# Substitutions at an antibody interface with CutA

The target was CutA, a divalent-cation tolerance protein from Gammaproteobacteria. Its site comprised two helical stretches, neighbouring strands and several loops.

Target sequence: MSNDSPYLIVFSTCPDERVAEHVAETLIDRRQAACVNIIPKIRSIYHWKGNIERDWEVLLLIKTHKAQFQALEDTIVELHPYELPEIVAVSLETGLADYLRWIDSTLEPEE

Starting antibody Fv: VH: QVQLVQSGAEVKKPGSSVKVSCKVSGGSSFDGVINWVRQAPGQGLEWMGRILPPVDYTNYAQKFQGRVTITADESTSTAYMELSSLRSEDTAVYYCARVRSTLGLYIWGQGTMVTVSS VL: DIQMTQSPSSLSASVGDRVTITCQASQDIGKLLNWYQHKPGKAPNLLISDASTLQTGVPSRFSGSGSGTHFTFTISSLQPEDIATYYCQHIQGKEFGTFGQGTKLEIK

Co-folded model of the target and the binder:
């Protein structure tokens, strides 16, 4: 069963806090995200070239709406120093109604 | 339209350095990733490095580590690639390229011929 | 290290011919492969992304297919303006993509 909620949390990882802050601020400025949480010092463990690699990275948790996802993706691809940036999303199953309405209003352009 | 305009051709002696510029113009902000790629005669395309200008984040190909320096000047919307200790095999056309919305889709500069000869 | 090997290294064909170029990756790369056309004195031009996605403005005679380790680039009916060197490029994670060595295409 697909989730009907239009609200997303989008995850992306950055190599350091400077890149993470720049991406976050740009998404907010362009009204492609309502809020971005920056979680420093995550430990990434993955297979690469036959080895297990370990990196320190920065995680972005991006609160947004399906309507903004394509523009958000385009922005991250433009700004992100990785050739293949992590950009994955989950739908919010539910949330505080006033908070979700705040997301809607925040993504609207100001007059 | 975003355009990348590079500096003109250069002739350099072995052991010297070259600094190629790449000006971003055409109504776009200078806040995206800029890549540097070269092609030597009879050879394929070779990625050298990249910069994210607003935060001065740089990343270099291992082959060029220690010889390449990529910088940016936000006030002039210009990125620079400097290659030191030049050898004859560094003779190539050097390109800057800006990432667009599709992975691997770039807006390319016109190229800068660098010839290293005695 | 992921190596990209193109075949053939050079190719001569007549106008109207079907041309096929292959690219072999040393490891499974899914569909993370692009095809470029490069003419002397011009900037490289992206023709195909994600193994098979034709870029806007690129003639429909160009196509790509494949996944995993084996990829094929095809020109269905060769035109005089298609004289160029063609490259595959692997795109991977945090590290930068690797270009194949290129295939030089000439018209008989």
């Amino acid at each position: 069963m697909s989730n009907d909620s239009p609200y997303l949390i989008v995850f992306s990882t950055c190599p350091d806090e400077r890149v993470a802050e720049h991406v976050a601020e740009t998404l907010i400025d362009r009204r492609q995200a309502a809020c971005v949480n920056i979680i420093p010092k995550i430990r990434s463990i993955y297979h690469w070239k036959g080895n297990i690699e370990r990196d320190w990275e920065v995680l972005l948790l991006i609160k947004t709406h399906k309507a903004q996802f394509q523009a958000l993706e385009d922005t991250i691809v433009e700004l992100h120093p990785y050739e293949l940036p992590e950009i994955v999303a989950v739908s919010l199953e539910t949330g505080l109604a006033d908070y979700l309405r705040w997301i809607d209003s925040t993504l609207e352009p100001e007059e | 339209q975003v355009q990348l305009v590079q500096s003109g051709a250069e002739v350099k002696k072995p052991g010297s350095s070259v600094k190629v510029s790449c000006k971003v113009s055409g109504g776009s902000s200078f806040d995206g990733v800029i890549n540097w790629v070269r092609q030597a005669p009879g050879q394929g395309l070779e990625w050298m490095g990249r910069i994210l200008p607003p935060v001065d984040y740089t990343n270099y190909a291992q082959k060029f580590q220690g010889r390449v320096t990529i910088t940016a000047d936000e006030s002039t919307s210009t990125a620079y690639m400097e290659l030191s200790s030049l050898r004859s095999e560094d003779t190539a056309v050097y390109y800057c390229a800006r990432v667009r919305s599709t992975l691997g889709l770039y807006i390319w500069g016109q190229g800068t011929m660098v010839t290293v000869s005695s | 290290d992921i190596q990209m090997t193109q075949s053939p290294s050079s190719l001569s064909a007549s106008v109207g011919d079907r041309v096929t170029i292959t690219c072999q990756a040393s490891q499974d790369i899914g569909k993370l492969l692009n095809w470029y056309q490069h003419k002397p004195g011009k900037a490289p031009n992206l023709l195909i992304s994600d193994a098979s996605t034709l870029q806007t403005g690129v003639p429909s005679r160009f196509s790509g297919s494949g996944s995993g380790t084996h990829f094929t680039f095809t020109i269905s009916s060769l035109q005089p303006e298609d004289i160029a060197t063609y490259y595959c490029q692997h795109i991977q994670g945090k590290e930068f993509g690797t270009f194949g060595q290129g295939t030089k295409l000439e018209i008989k």

Numbering is sequential along each chain. Binder residues carry VH or VL, and all others belong to CutA. Initially, VH covered the helices around H22 and E78, VL met the strand residues Y46, W48, D55 and E57, and both reached the loop from P81 to L84. All structures and changes in binding described here were predicted by computation, not measured.

Each design was compared with the reference, the best design up to that point.

## Design 1

VH G32->A and VL G93->Y replaced two glycines. The first, in CDR-H1, grazed E78 and L79; the second, in CDR-L3, made backbone hydrogen bonds with E83 and L84. The predicted effect was positive, and both were carried forward.

VL Y93 kept those bonds and packed against Y46, W48, Y82 and L84, while VH A32 rested on E78. E83 exchanged its hydrogen bond with VH Y106 for bonds with VL Q89 and the backbones of VL Q92 and VL G97. Covering an aromatic patch with a ring plausibly helped, although the alanine may have contributed.

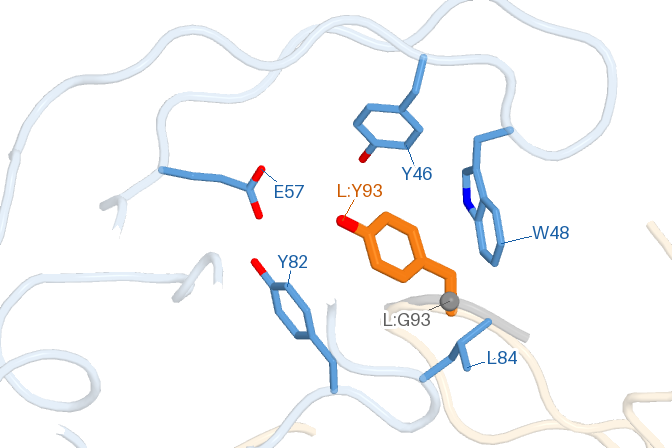
VL G93->Y beside Y46, W48, Y82 and L84, with the old residue gray, the new one orange and the target blue. Here and below, any dashes link polar atoms that lie close in one sampled model; the description keeps to bonds found in a majority of the models.

## Design 2

VH T58->I changed a CDR-H2 residue with no stable target contact, and VL I91->V shortened a CDR-L3 side chain lying against E83. The pair had a positive predicted effect and entered the reference.

VL V91 still touched E83, and VH I58 found no lasting partner, so the contacts did not explain the gain.

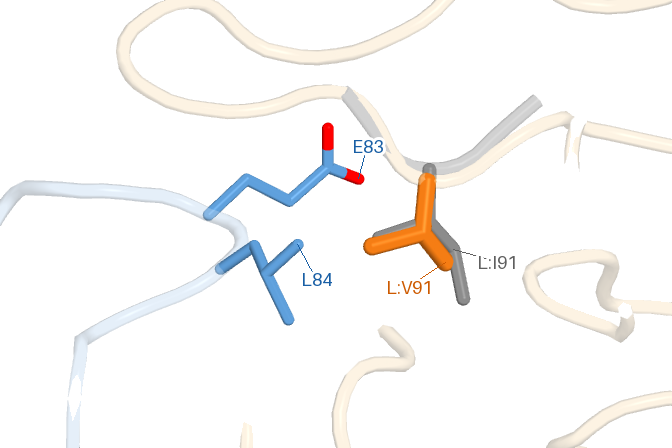
VL I91->V near E83 and L84.

## Design 3

VH R100->Q came with VL F96->H. The CDR-H3 arginine had brushed D74, V77 and E78, and the CDR-L3 phenylalanine had packed against E83. The predicted effect was negative, so the reference stood.

VL H96 added a hydrogen bond to E83, VH Q100 stayed peripheral, and VH L52 lost L79. Removing a positive charge near an acidic helix may have cost something, but neither substitution was tested alone.

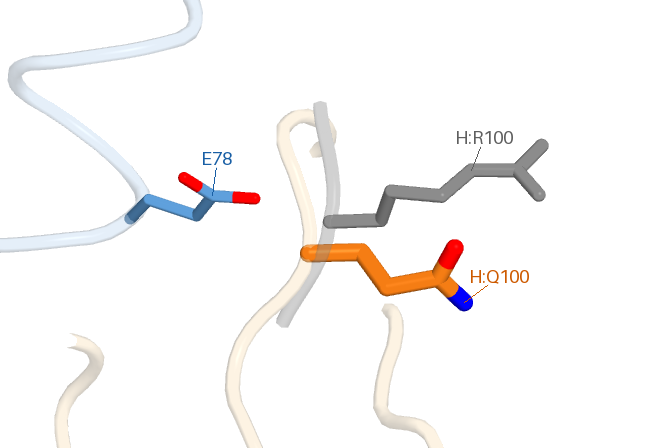
VH R100->Q near E78.

## Design 4

Here VL F96->H, beside E83, accompanied VH S101->G, which removed a CDR-H3 side chain resting on D74. The predicted effect was about neutral, and neither was kept.

The histidine again hydrogen-bonded to E83, while the glycine only skimmed D74 and E78. Either both mattered little or their effects cancelled.

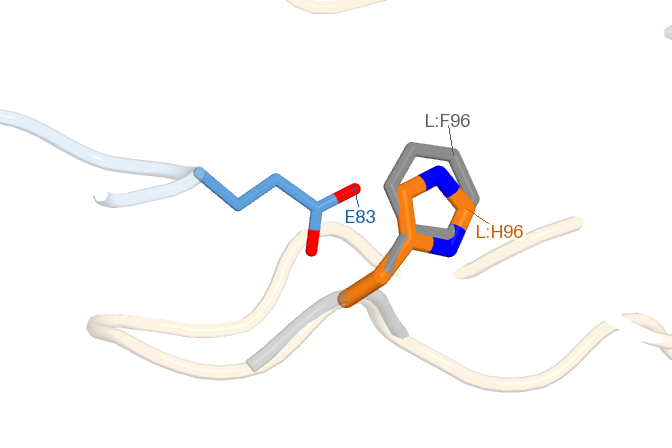
VL F96->H beside E83.

## Design 5

VL Y93->G removed the ring covering Y46, W48, Y82 and L84, and VL F96->H replaced the one against E83. The predicted effect was strongly negative.

VL G93 retained only its backbone bonds, VL H96 hardly reached E83, and E83 returned to VH Y106. Since the histidine had been tolerated in design 4, uncovering the aromatic patch was a likely contributor.

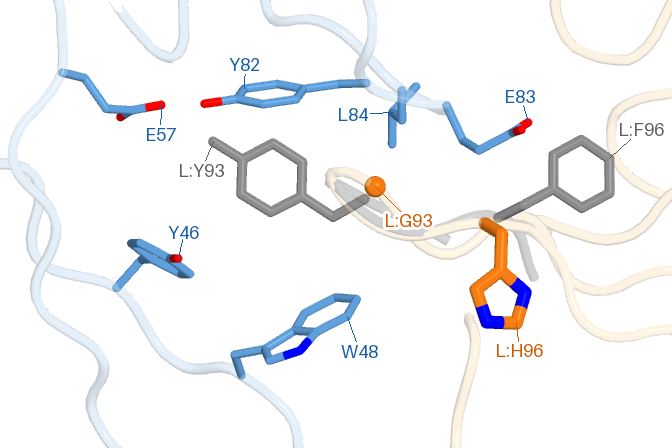
VL Y93->G and VL F96->H among Y46, W48, Y82, E83 and L84.

## Design 6

VH S29->A, at a CDR-H1 position without a persistent target contact, was combined with VL F96->H at the E83 contact. Together they had a strongly negative predicted effect.

The histidine made only glancing contact with E83, VH V33 lost L79, and VH R50 stopped packing against P81. The serine may have supported the loop's shape, but the contacts left the size of the loss unexplained.

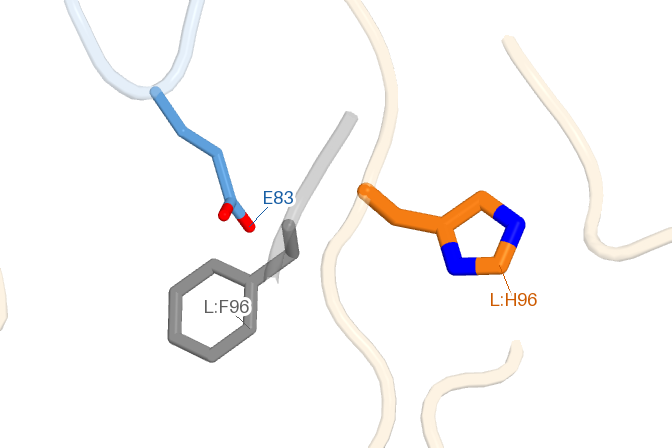
VL F96->H next to E83.

## Design 7

VH L52->I altered a CDR-H2 leucine touching V19, H22 and L79, while VL G97->N replaced a CDR-L3 glycine whose backbone bonded to E83. The effect on predicted binding was strongly negative.

VH I52 touched V19 and P81 but left H22 and L79, and VH V55 lost its packing against R18 and V19. VL N97 packed and hydrogen-bonded with E83. Branching closer to the backbone may have spoiled the fit at VH 52, or CDR-L3 may have needed glycine's flexibility.

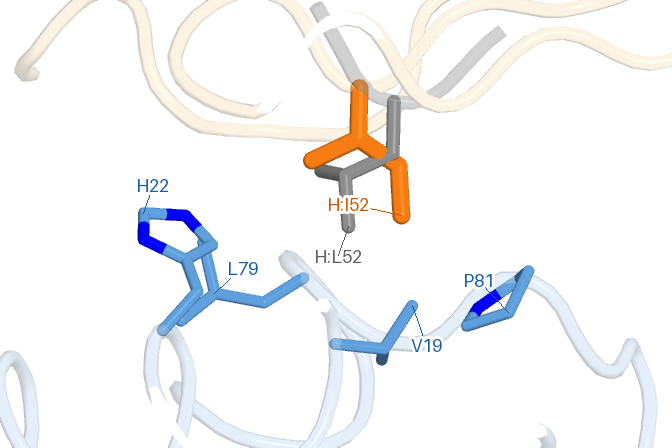
VH L52->I among V19, H22, L79 and P81.

## Design 8

The substitutions were VH V33->F and VH L52->M. The CDR-H1 valine had touched L79 and made a backbone hydrogen bond with E78; the leucine had contacted V19, H22 and L79. A large negative effect was predicted.

Methionine preserved the leucine's contacts, whereas VH F33 lay against H80 and P81 without the E78 bond. That suggested the ring was too bulky for the valine's place, though it was not tested separately.

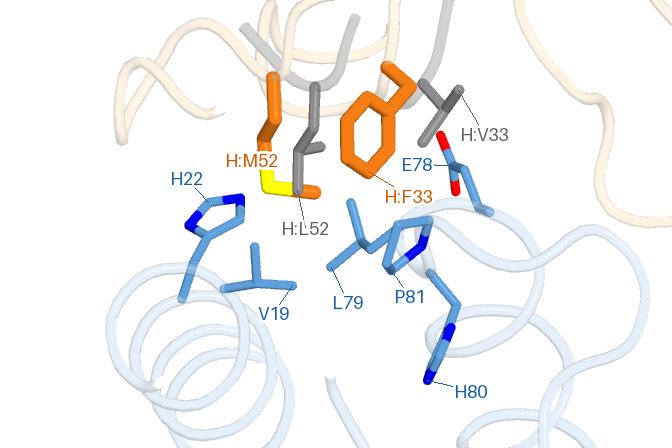
VH V33->F and VH L52->M with V19, H22, E78, L79, H80 and P81.

## Design 9

In CDR-H2, VH P54->H replaced a proline against H22, and VH Y57->N replaced a ring spanning P15, D16, V19 and P81. The predicted effect proved strongly negative.

VH H54 still met H22, and VH N57 hydrogen-bonded to D16 but no longer reached P15. The new bond probably could not repay the loss of tyrosine's breadth, proline's rigidity, or both.

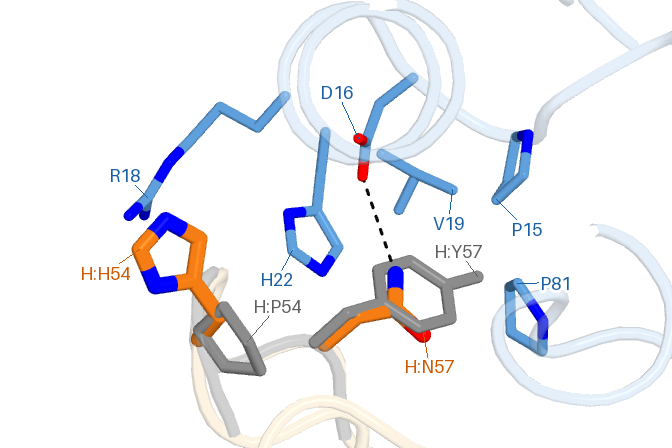
VH P54->H and VH Y57->N facing P15, D16, V19, H22 and P81.

## Design 10

VH R100->D reversed a charge at the fringe of D74, V77 and E78, and VL Y93->G took the ring off the aromatic patch. For this pair, the predicted effect was strongly negative.

The packing at VL 93 vanished, and E83 again switched from VL Q89 to VH Y106. VH D100 scarcely touched the target, though repulsion from the acidic helix could have added to the cost.

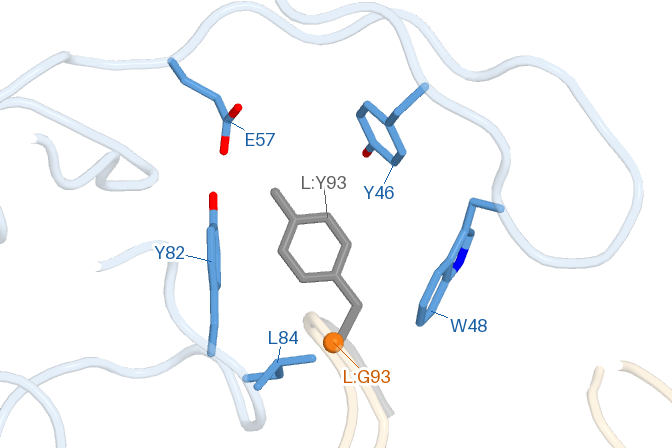
VL Y93->G beside Y46, W48, Y82 and L84.

## Design 11

VH R100->Q put a neutral residue at the same helix edge, again with VL Y93->G at the aromatic patch. This too had a strongly negative predicted effect.

The glutamine remained marginal, and the glycine kept only backbone bonds. An added negative charge was thus unnecessary for a large loss, pointing toward the missing tyrosine, although both designs also lacked the arginine.

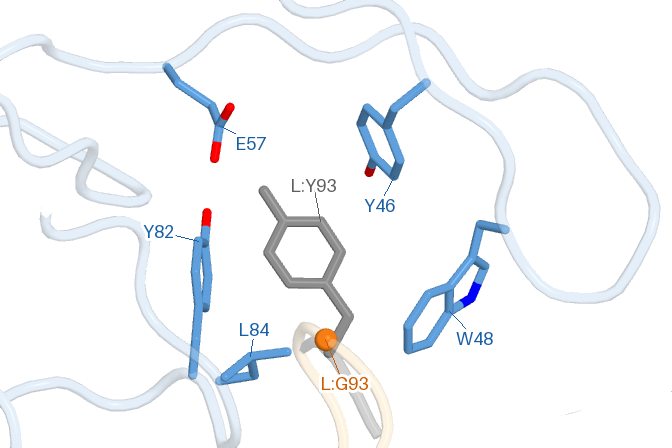
VL Y93->G with Y46, W48, E57, Y82 and L84.

## Design 12

VL L32->S changed a CDR-L1 leucine touching L84, and VL E95->K changed the CDR-L3 glutamate salt-bridged to K49. The predicted effect was large and negative.

The serine lost steady contact, and the lysine lay against W48 with no bridge to K49. Losing either the hydrophobic contact or the charge pair could have been responsible.

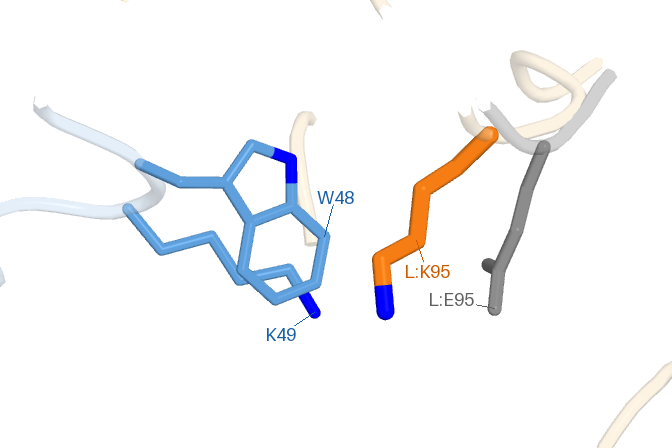
VL E95->K near W48 and K49.

## Design 13

VH R98->Y replaced the CDR-H3 arginine salt-bridged to E78, alongside VL Y93->Q at the aromatic patch. The prediction was a strongly negative effect.

VH Y98 found no stable partner. VL Q93 kept its backbone bonds and L84 contact but left Y46, W48 and Y82. Both the lost bridge and the lost ring packing probably mattered.

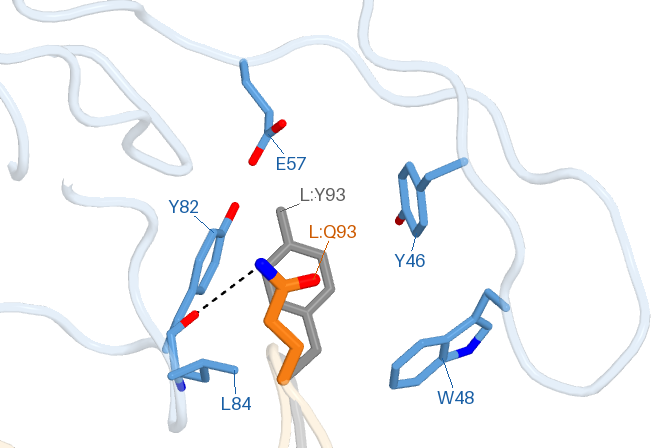
VL Y93->Q facing Y46, W48, Y82 and L84.

## Design 14

VL Y93->D and VL K94->N changed adjacent residues. The tyrosine had covered the aromatic patch; the lysine had bridged D55 and E57, hydrogen-bonded to Y46 and touched Y82. Their predicted effect was strongly negative.

The binder could not be placed reliably, so no new contacts could be assigned. Losing a ring while making the loop more negative near two target carboxylates was a plausible cause.

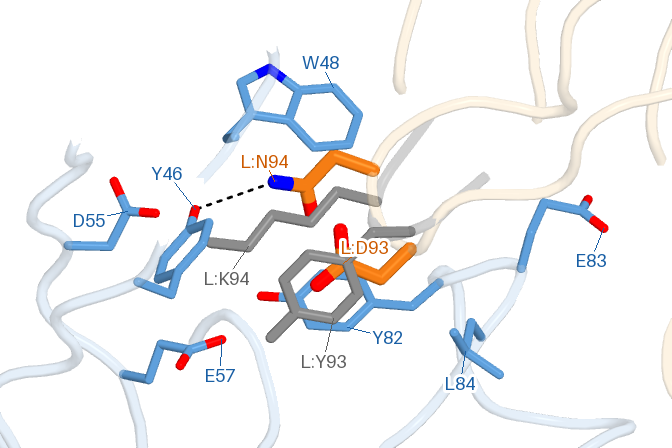
VL Y93->D and VL K94->N with Y46, W48, D55, E57 and Y82.

## Design 15

VH A32->H and VH S101->H enlarged small residues lying against E78 and D74, respectively. The predicted effect came out negative.

Each histidine hydrogen-bonded to its acidic neighbour, but VH V33 and VH L52 both lost L79. The extra bulk may have disturbed packing worth more than the new bonds.

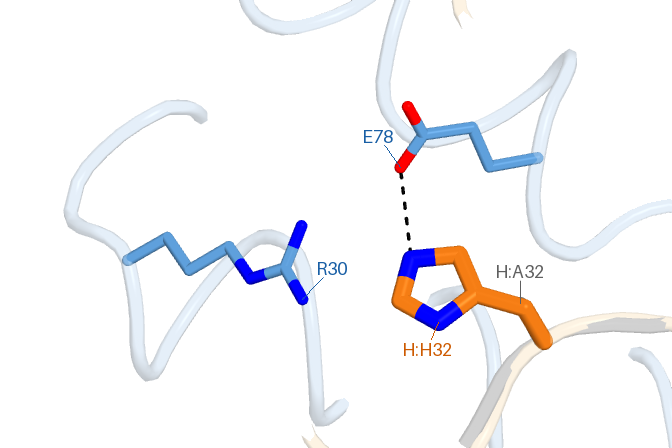
VH A32->H near R30 and E78.

## Design 16

VH A32->R, at the E78 contact, was paired with VL Y93->I on the aromatic patch. A strongly negative effect was predicted.

VH R32 formed a salt bridge with E78 but approached the like-charged R30, and VH R98 lost its own bridge. VL I93 reached Y46 and W48 but not Y82 or L84. Apparently one bridge merely displaced another, while isoleucine covered too little of the patch.

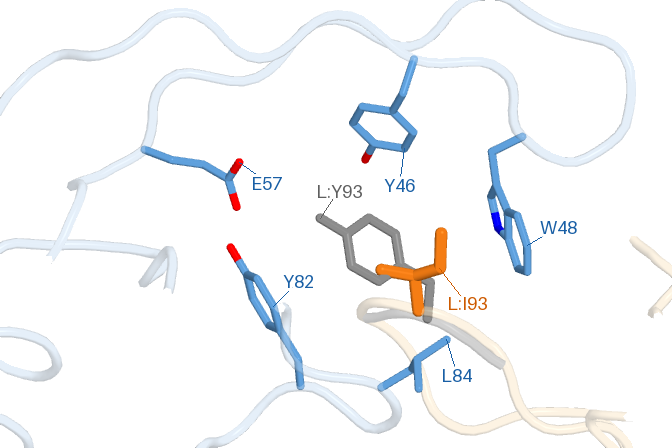
VL Y93->I beside Y46, W48, Y82 and L84.

## What the predictions favored

Design 2 was the best overall, carrying VH G32->A, VH T58->I, VL I91->V and VL G93->Y. Relative to the start, its predicted effect was strongly positive, with moderate confidence in the modelled interface.

Final sequence: VH: QVQLVQSGAEVKKPGSSVKVSCKVSGGSSFDAVINWVRQAPGQGLEWMGRILPPVDYINYAQKFQGRVTITADESTSTAYMELSSLRSEDTAVYYCARVRSTLGLYIWGQGTMVTVSS VL: DIQMTQSPSSLSASVGDRVTITCQASQDIGKLLNWYQHKPGKAPNLLISDASTLQTGVPSRFSGSGSGTHFTFTISSLQPEDIATYYCQHVQYKEFGTFGQGTKLEIK

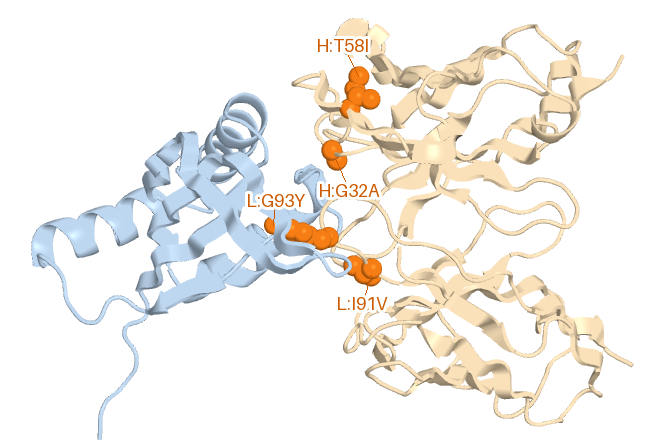
The final complex, with CutA pale blue, the binder pale orange and the substituted side chains as orange spheres.

Because substitutions came in pairs, individual preferences remained inferences. The most consistent was for tyrosine at VL 93, covering Y46, W48, Y82 and L84 while its backbone bonded to E83 and L84. The predictions also favored retaining complementary charges: VL K94 for D55 and E57, VL E95 for K49, and VH R98 for E78.

Along the helices, they favored compact residues at VH 32 and VH 33, leucine at VH 52, proline at VH 54 and a broad ring at VH 57, with VL L32 supplying hydrophobic contact at L84 in the loop. They disfavored uncovering the aromatic patch, breaking charge pairs, crowding E78 and L79, and trading close packing for extra hydrogen bonds.